How can an antibody grip a surface where charged side chains surround an exposed methionine, beside a strand whose backbone offers hydrogen bonds? This site on a bacterial thioredoxin family protein poses that problem.

Target: MPEDPAGQTQIKVLGPGCPECDRLERDLMAVMSELNLPADLEHVRDVKEIACYGVMGSPALVINGKVVAVGRVPSKSQLKEWLKTVSKK

Starting antibody Fv: VH: QVQLQQSGPRLVRPSQTLSLTCAISGDLDPSKIYLWSWIRQSPSRGLEWLGRTVLENFRYNDYAVSVKSRITVNPDTSRNQFTLQLNSVTPEDTALYYCARSDWFTPGRPLDYWGQGTLVTVSS VL: QSALTQPASVSGSPGQSITISCTGTSSDVLSDSSVSWYQQHPDKAPKVLLYDDSKRASGVSSRFSGSKSGNTASLTISGLQAEDQADYHCSSPGIYTAYVFGGGTKLTVL

Co-folded model of the target and the binder:
């Protein structure tokens, strides 16, 4: 389901369990806590569900329905920048 | 000291929704992010992790693929509790259900506190 | 097939040391995964003993130790006592679940 634009930021980490998926989630939680950001984060492990996003790598990061990273873990600075930008709206 | 107290119906008919509540009491370290899980145990399947959430101003969910289509784990921060809903149950869902805590930042995320367990029977 | 393999039972006499093994399949590569161990007495919830392969949880006796070599983790209990009689479960992160648990090992103290 697409997230509600008037509600909370919707974040999904797409990937089967792996160390890089864990690292991305760890950094996201740390950033959301630091920013006091009321967002919804979901770890999506099911390959059928992941396929619906059309991504060609793992982990993948989806913010408000948009795939923003594939096959890598963005830096914490980049995560902060993205999350600050979407929360201002 | 942290305590997890479970409640909910112990008998559920097939095709209905299994619902359990885990209430949390005691002192939590405010500098940590805790994860709150549901696990079940049966003689035939052993221990099975089902899903987890957080009790923070943000939401987080992670579910075992085997139950993803039927499960919801909901936080209730105002009551310091979280719930399990498992839809469309069958007798294979008969098990002893536990809630448990882990700390996101501790390596291995050990489940360090567990509720008392609730035996749920799915039977017509 | 994605389960962690443990012996069904082990036994020992008071004062002896025993070891319980936990072996992953190719889909559960323990060499790169953190292993935890849980003790479960009858009619009780599991209690974490060890995490991150060898670190003891708070309040756990130094008689409990853990190691991992390749795709096999081991729990060793030294100075076996009657109260050690319980089921023991290993666990590691999984692909399709946050926790994969072994089938458990029943320890009998003779």
């Amino acid at each position: 389901m697409p997230e509600d634009p008037a509600g909370q930021t919707q974040i999904k980490v797409l990937g089967p369990g792996c160390p890089e998926c864990d690292r991305l989630e760890r950094d996201l939680m740390a950033v959301m806590s630091e920013l006091n950001l009321p967002a919804d984060l979901e770890h999506v492990r099911d390959v059928k569900e992941i396929a619906c996003y059309g991504v060609m790598g793992s982990p993948a990061l989806v913010i408000n329905g948009k795939v923003v990273a594939v096959g890598r873990v963005p830096s914490k600075s980049q995560l902060k920048e993205w999350l600050k930008t979407v929360s201002k709206k | 000291q942290v305590q997890l107290q479970q409640s909910g119906p112990r008998l559920v008919r097939p095709s209905q929704t299994l619902s359990l509540t885990c209430a949390i009491s005691g002192d939590l370290d405010p500098s940590k992010i805790y994860l709150w899980s549901w696990i079940r145990q049966s003689p035939s399947r052993g221990l099975e992790w089902l899903g987890r959430t957080v009790l923070e101003n943000f939401r987080y969910n992670d579910y075992a693929v085997s139950v993803k289509s039927r499960i919801t784990v909901n936080p209730d921060t105002s009551r310091n509790q979280f719930t399990l809903q498992l839809n469309s149950v069958t007798p294979e869902d008969t098990a002893l259900y536990y809630c448990a805590r882990s700390d996101w930042f501790t390596p291995g995320r050990p489940l360090d506190y567990w509720g008392q367990g609730t035996l749920v029977t799915v039977s017509s | 097939q994605s389960a962690l393999t443990q012996p069904a039972s082990v036994s020992g006499s008071p004062g002896q040391s025993i070891t319980i093994s936990c072996t992953g399949t190719s889909s559960d590569v323990l060499s790169d995964s953190s292993v935890s161990w849980y003790q479960q007495h009858p009619d009780k919830a599991p209690k974490v003993l060890l995490y991150d392969d060898s670190k003891r949880a708070s309040g756990v006796s130094s008689r409990f130790s853990g190691s991992k070599s390749g795709n096999t983790a081991s729990l060793t209990i030294s100075g076996l006592q009657a109260e050690d009689q319980a089921d023991y479960h290993c666990s590691s992160p999984g692909i399709y679940t946050a926790y994969v648990f072994g089938g458990g090992t029943k320890l009998t103290v003779l």

Antibody residues are labelled VH or VL, all others belong to the target, and numbering is sequential along each chain. Both the structures and each change's effect on binding are computed, not measured. Each design is built on and compared with the baseline, the best design so far.

## Design 1

Problem: VH N57 hydrogen-bonds to target N36, while VL P93 makes no lasting contact. What does VH N57I with VL P93R do?

Solution: Predicted binding is improved, and both changes enter the baseline. VH I57 rests against N36 and P38. VL R93 lies along G17, C18 and P19 and forms a salt bridge with D22. Added packing and charge pairing may both contribute.

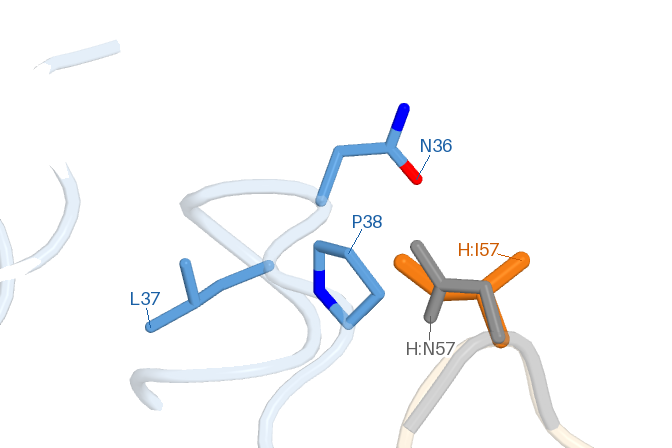
VH N57I beside N36, L37 and P38, with the old side chain gray, the new orange and target residues blue. Only one of the repeated predictions is pictured each time, with dashes for its possible hydrogen bonds; only those that persist from model to model count as bonds in the text.

## Design 2

Problem: VH R59 pairs its backbone with A39 and L41 and touches D40, while VL A98 grazes R45. How does VH R59K with VL A98D fare?

Solution: The pair is predicted to be damaging. Lysine preserves arginine's contacts. VL D98 gains a salt bridge to R45 but sits near D22, where repulsion may outweigh that gain.

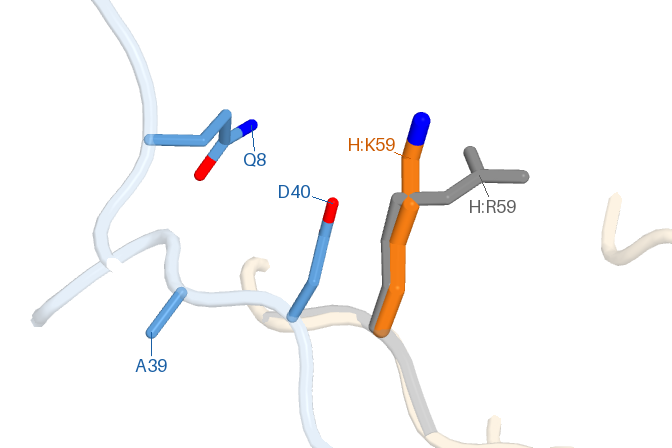
VH R59K near target Q8, A39 and D40.

## Design 3

Problem: VH I57 contacts N36 and P38, and VH F58 covers M29, M32, S33 and P38. What follows from VH I57H/F58R?

Solution: Predicted binding is reduced. Histidine only brushes Q8, while arginine retains M29 and M32 and hydrogen-bonds to S33. Neither holds P38, suggesting that this patch prefers nonpolar partners.

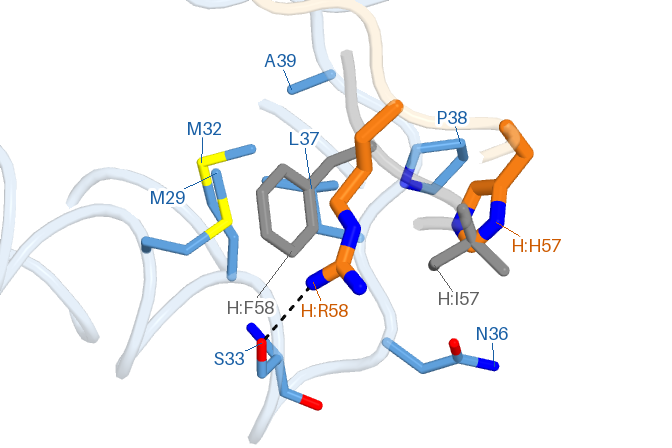
VH I57H/F58R around target M29, M32, S33, N36 and P38.

## Design 4

Problem: VH I57 meets N36 and P38, while VL R93 spans G17 to P19 and pairs with D22. What about VH I57N with VL R93Y?

Solution: This is expected to reduce affinity greatly. Asparagine regains its N36 hydrogen bond but gives up packing, and tyrosine scarcely reaches D22. VL I95 also loses P16 and G17, so two separate patches probably weaken together.

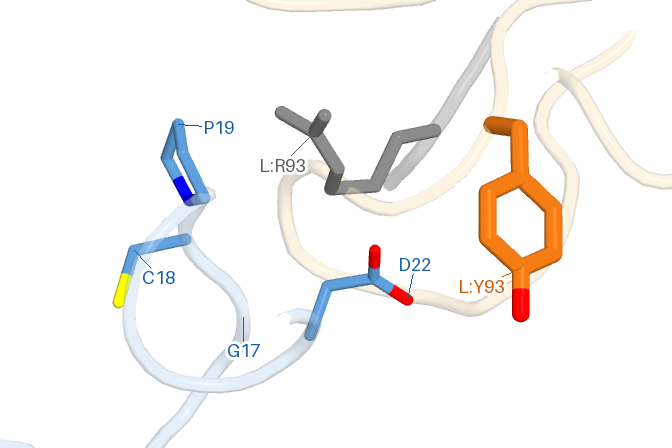
VL R93Y beside target G17, C18, P19 and D22.

## Design 5

Problem: What if VL R93Y alone replaces the arginine contacting G17 to P19 and D22?

Solution: Predicted binding is reduced, though less severely. Tyrosine touches and hydrogen-bonds to D22 but cannot form a salt bridge, and VL I95 loses its contacts. Comparison with design 4 suggests that isoleucine serves better than asparagine at VH 57.

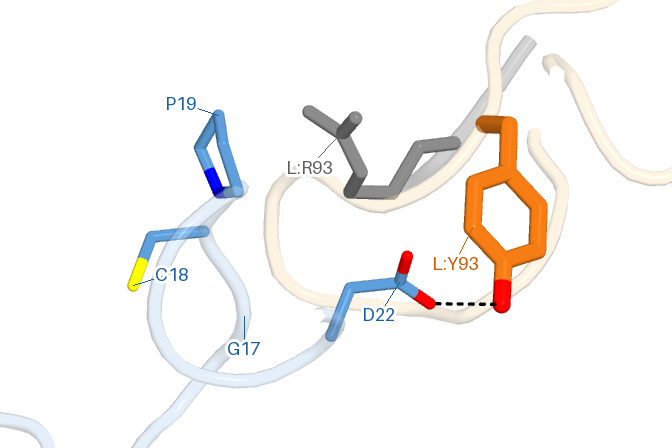
VL R93Y with target G17 to P19 and D22.

## Design 6

Problem: VL R93 pairs with D22, and the VL T97 backbone hydrogen-bonds to R45. What does VL R93L/T97S bring?

Solution: It is predicted to be very damaging. No reliable bound arrangement emerges, so contacts cannot explain the result.

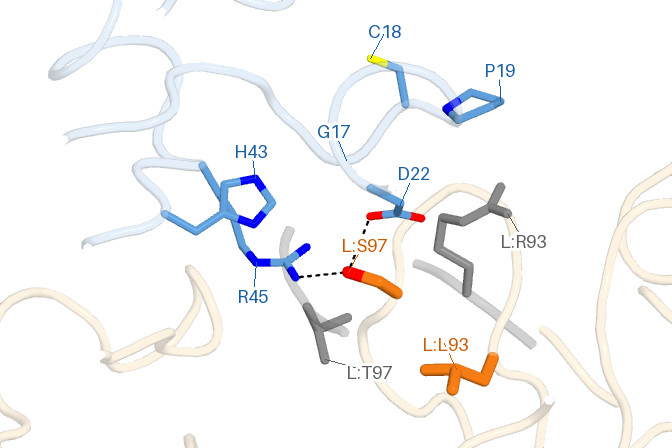
VL R93L/T97S with target G17 to P19, D22, H43 and R45.

## Design 7

Problem: VL I95 touches P16 and bonds through its backbone to G17 and R45; the VL T97 backbone also engages R45. How does VL I95R/T97S fare?

Solution: The pair is expected to enhance affinity and joins the baseline. Both positions keep their contacts, and the VL G94 backbone regains a hydrogen bond to R45. The loop may sit better, though neither change can be credited alone.

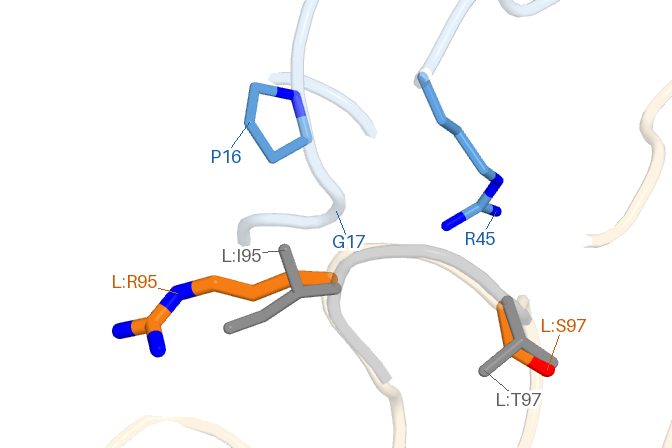
VL I95R/T97S near target P16, G17 and R45.

## Design 8

Problem: VH W104 lies against E25, R26 and M29, and VH R109 forms a salt bridge with D22. What is the effect of VH W104Y/R109K?

Solution: Predicted binding is essentially unchanged, so the baseline stays. Tyrosine keeps the packing and adds hydrogen bonds to E25 and the R26 backbone, while lysine has no stable partner. Gains and losses may cancel.

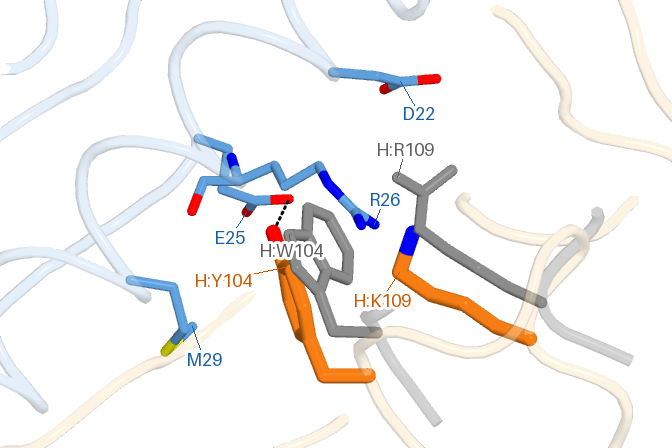
VH W104Y/R109K beside target D22, E25, R26 and M29.

## Design 9

Problem: VL A98 only skims R45. What happens with VL A98S?

Solution: The change is predicted to be damaging. Serine hydrogen-bonds to R45, but packing is lost between VH Y60 and E25 and between VH R109 and D22. The new bond may come at the expense of the surrounding fit.

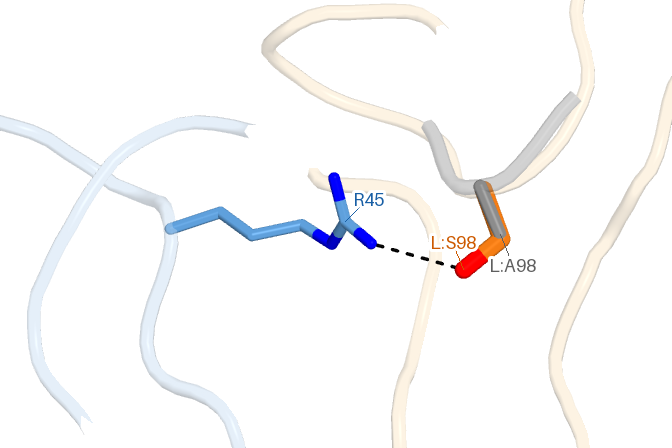
VL A98S next to target R45.

## Design 10

Problem: VH R52 sits near the like-charged R45, and VH I57 contacts N36, L37 and P38. What does VH R52N/I57M do?

Solution: Together they are expected to reduce affinity. Asparagine makes no lasting contact, methionine only grazes N36 and P38, and VH R109 loses its D22 salt bridge. These losses probably exceed any relief from repulsion.

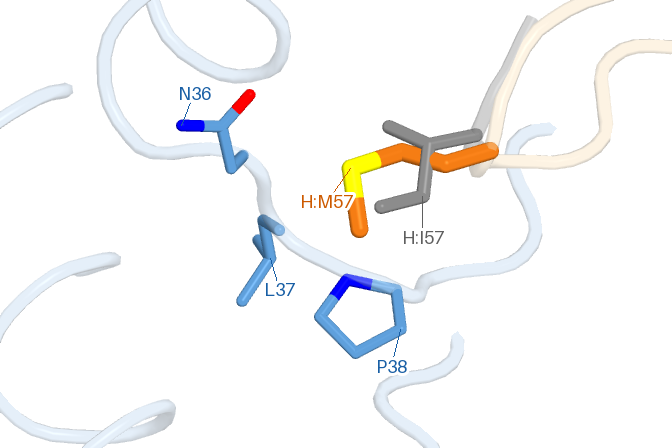
VH I57M beside target N36, L37 and P38.

## Design 11

Problem: Backbone hydrogen bonds link VH R59 to A39 and L41, and VL G94 to R45. What comes of VH R59Q with VL G94Q?

Solution: Predicted binding is sharply reduced. Both glutamines keep those bonds, leaving the cause unclear. Elsewhere, VH I57 loses P38, VL D32 loses P19 and VL S97 loses R45, which may reflect a shifted fit.

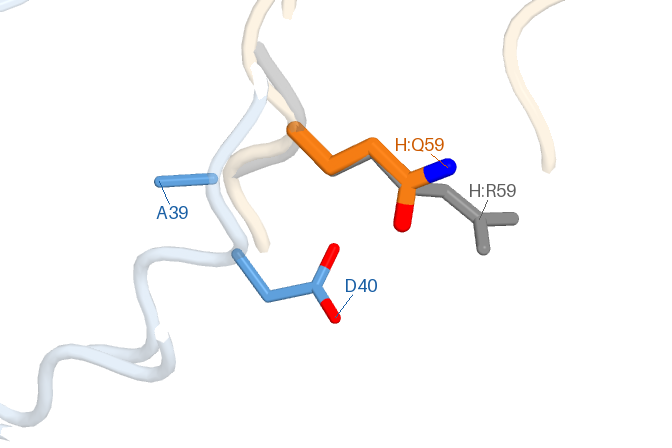
VH R59Q near target A39 and D40.

## Design 12

Problem: VL R93 still contacts G17 to P19 and D22. How does VL R93Y behave now that its loop carries VL I95R/T97S?

Solution: Here it is predicted to be highly damaging. Tyrosine hydrogen-bonds to D22, and VL G94 trades its R45 bond for one to C18. Neither appears to replace arginine's charge and packing.

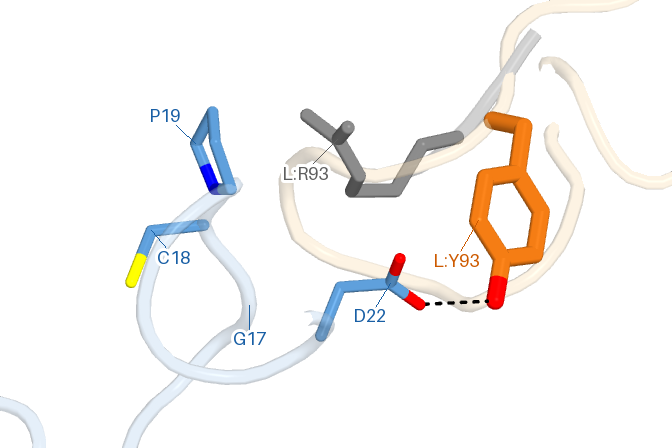
VL R93Y alongside target G17, C18, P19 and D22.

## Design 13

Problem: VH Y60 hydrogen-bonds to E25 and nestles against E25, M29 and L41, while the VL G94 backbone bonds to R45. What about VH Y60H with VL G94E?

Solution: Predicted binding is greatly reduced. Histidine keeps M29 and bonds to the L41 backbone but loses E25, and glutamate hardly reaches G17 or R45. VH N61 and VH D62 lose H43, suggesting a loosened hold on the strand.

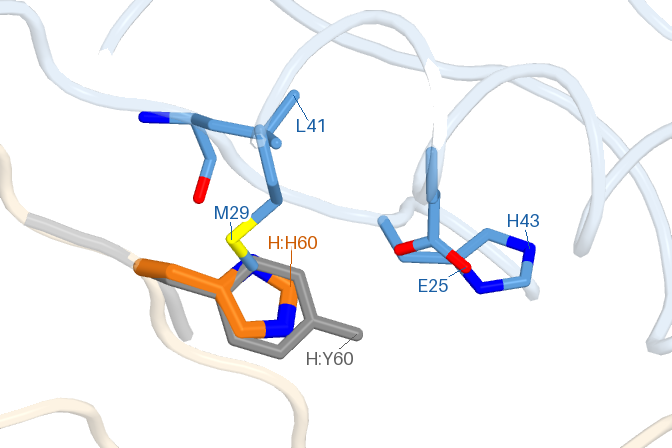
VH Y60H among target E25, M29, L41 and H43.

## Design 14

Problem: VL R93 lies along G17 to P19 and pairs with D22. What does reversing its charge with VL R93D do?

Solution: The reversal is expected to reduce affinity substantially. Aspartate finds no stable contact, and VH contacts with P38 and H43 disappear. A short acid probably suits neither the reach required nor D22's negative charge.

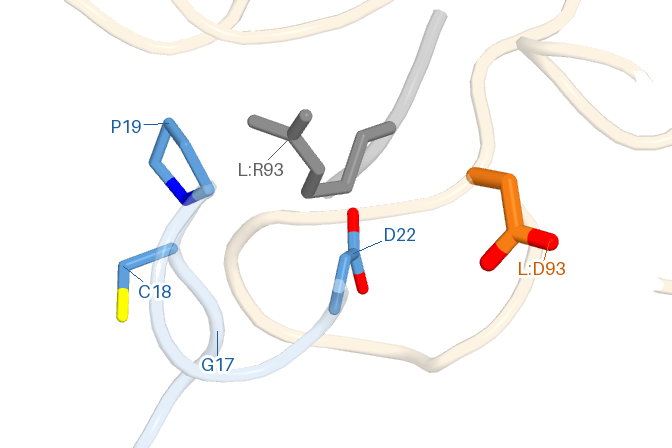
VL R93D near target G17, C18, P19 and D22.

## Design 15

Problem: VH W104 rests on E25, R26 and M29. What results from VH W104V?

Solution: The change is predicted to be advantageous and is kept. Valine retains R26 and M29, VH L35 and VH V54 now reach M29, and VH R52 gains a salt bridge to E25. Removing bulk plausibly lets these neighbours approach the helix.

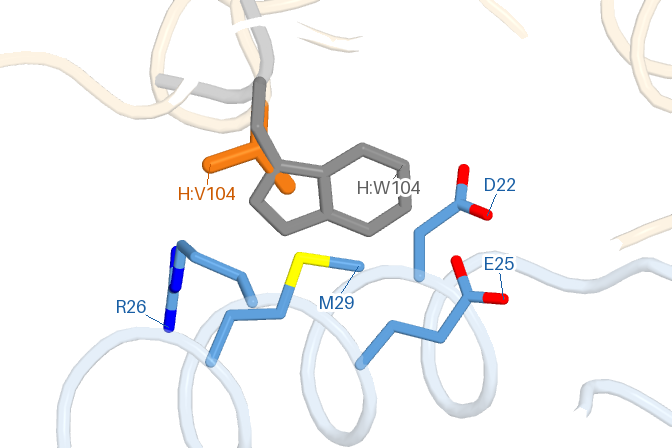
VH W104V beside target D22, E25, R26 and M29.

## What does this target want?

Design 15 is the overall best, carrying VH N57I/W104V and VL P93R/I95R/T97S. Its modelled interface is confident, and its predicted binding is greatly improved over the start.

Final design: VH: QVQLQQSGPRLVRPSQTLSLTCAISGDLDPSKIYLWSWIRQSPSRGLEWLGRTVLEIFRYNDYAVSVKSRITVNPDTSRNQFTLQLNSVTPEDTALYYCARSDVFTPGRPLDYWGQGTLVTVSS VL: QSALTQPASVSGSPGQSITISCTGTSSDVLSDSSVSWYQQHPDKAPKVLLYDDSKRASGVSSRFSGSKSGNTASLTISGLQAEDQADYHCSSRGRYSAYVFGGGTKLTVL

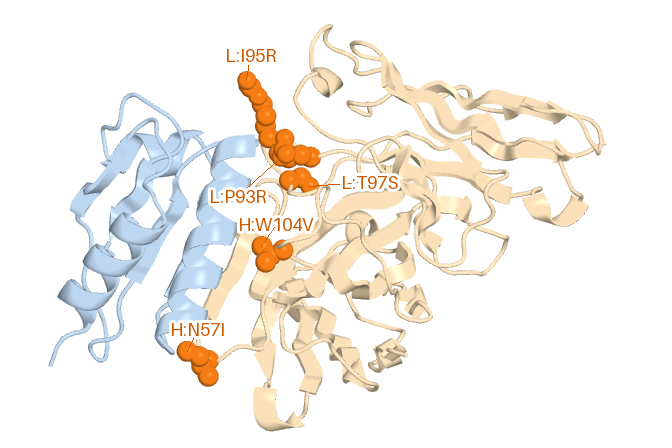
The final complex, with the target pale blue, the binder pale orange and side chains that differ from the start as orange spheres.

The predictions favor arginine at VL 93, pairing with D22 while lying along G17 to P19. They also favor nonpolar packing from M29 to P38: isoleucine at VH 57, phenylalanine at VH 58 and a compact valine at VH 104. VH Y60 adds a hydrogen bond to E25, and VH R52 and VH R109 complement the helix's acids.

Backbone hydrogen bonds carry much of the remaining interface. VH R59 and VH N61 pair with the target between A39 and H43, while VL G94, VL R95 and VL S97 hold R45.

The predictions argue against neutral or acidic replacements at VL 93 and polar additions at VL 98. Larger residues at VL 94 and replacements for VH R59 also look unfavorable, though they appear only in paired changes. A new hydrogen bond or salt bridge is not enough to improve predicted binding if the surrounding fit suffers.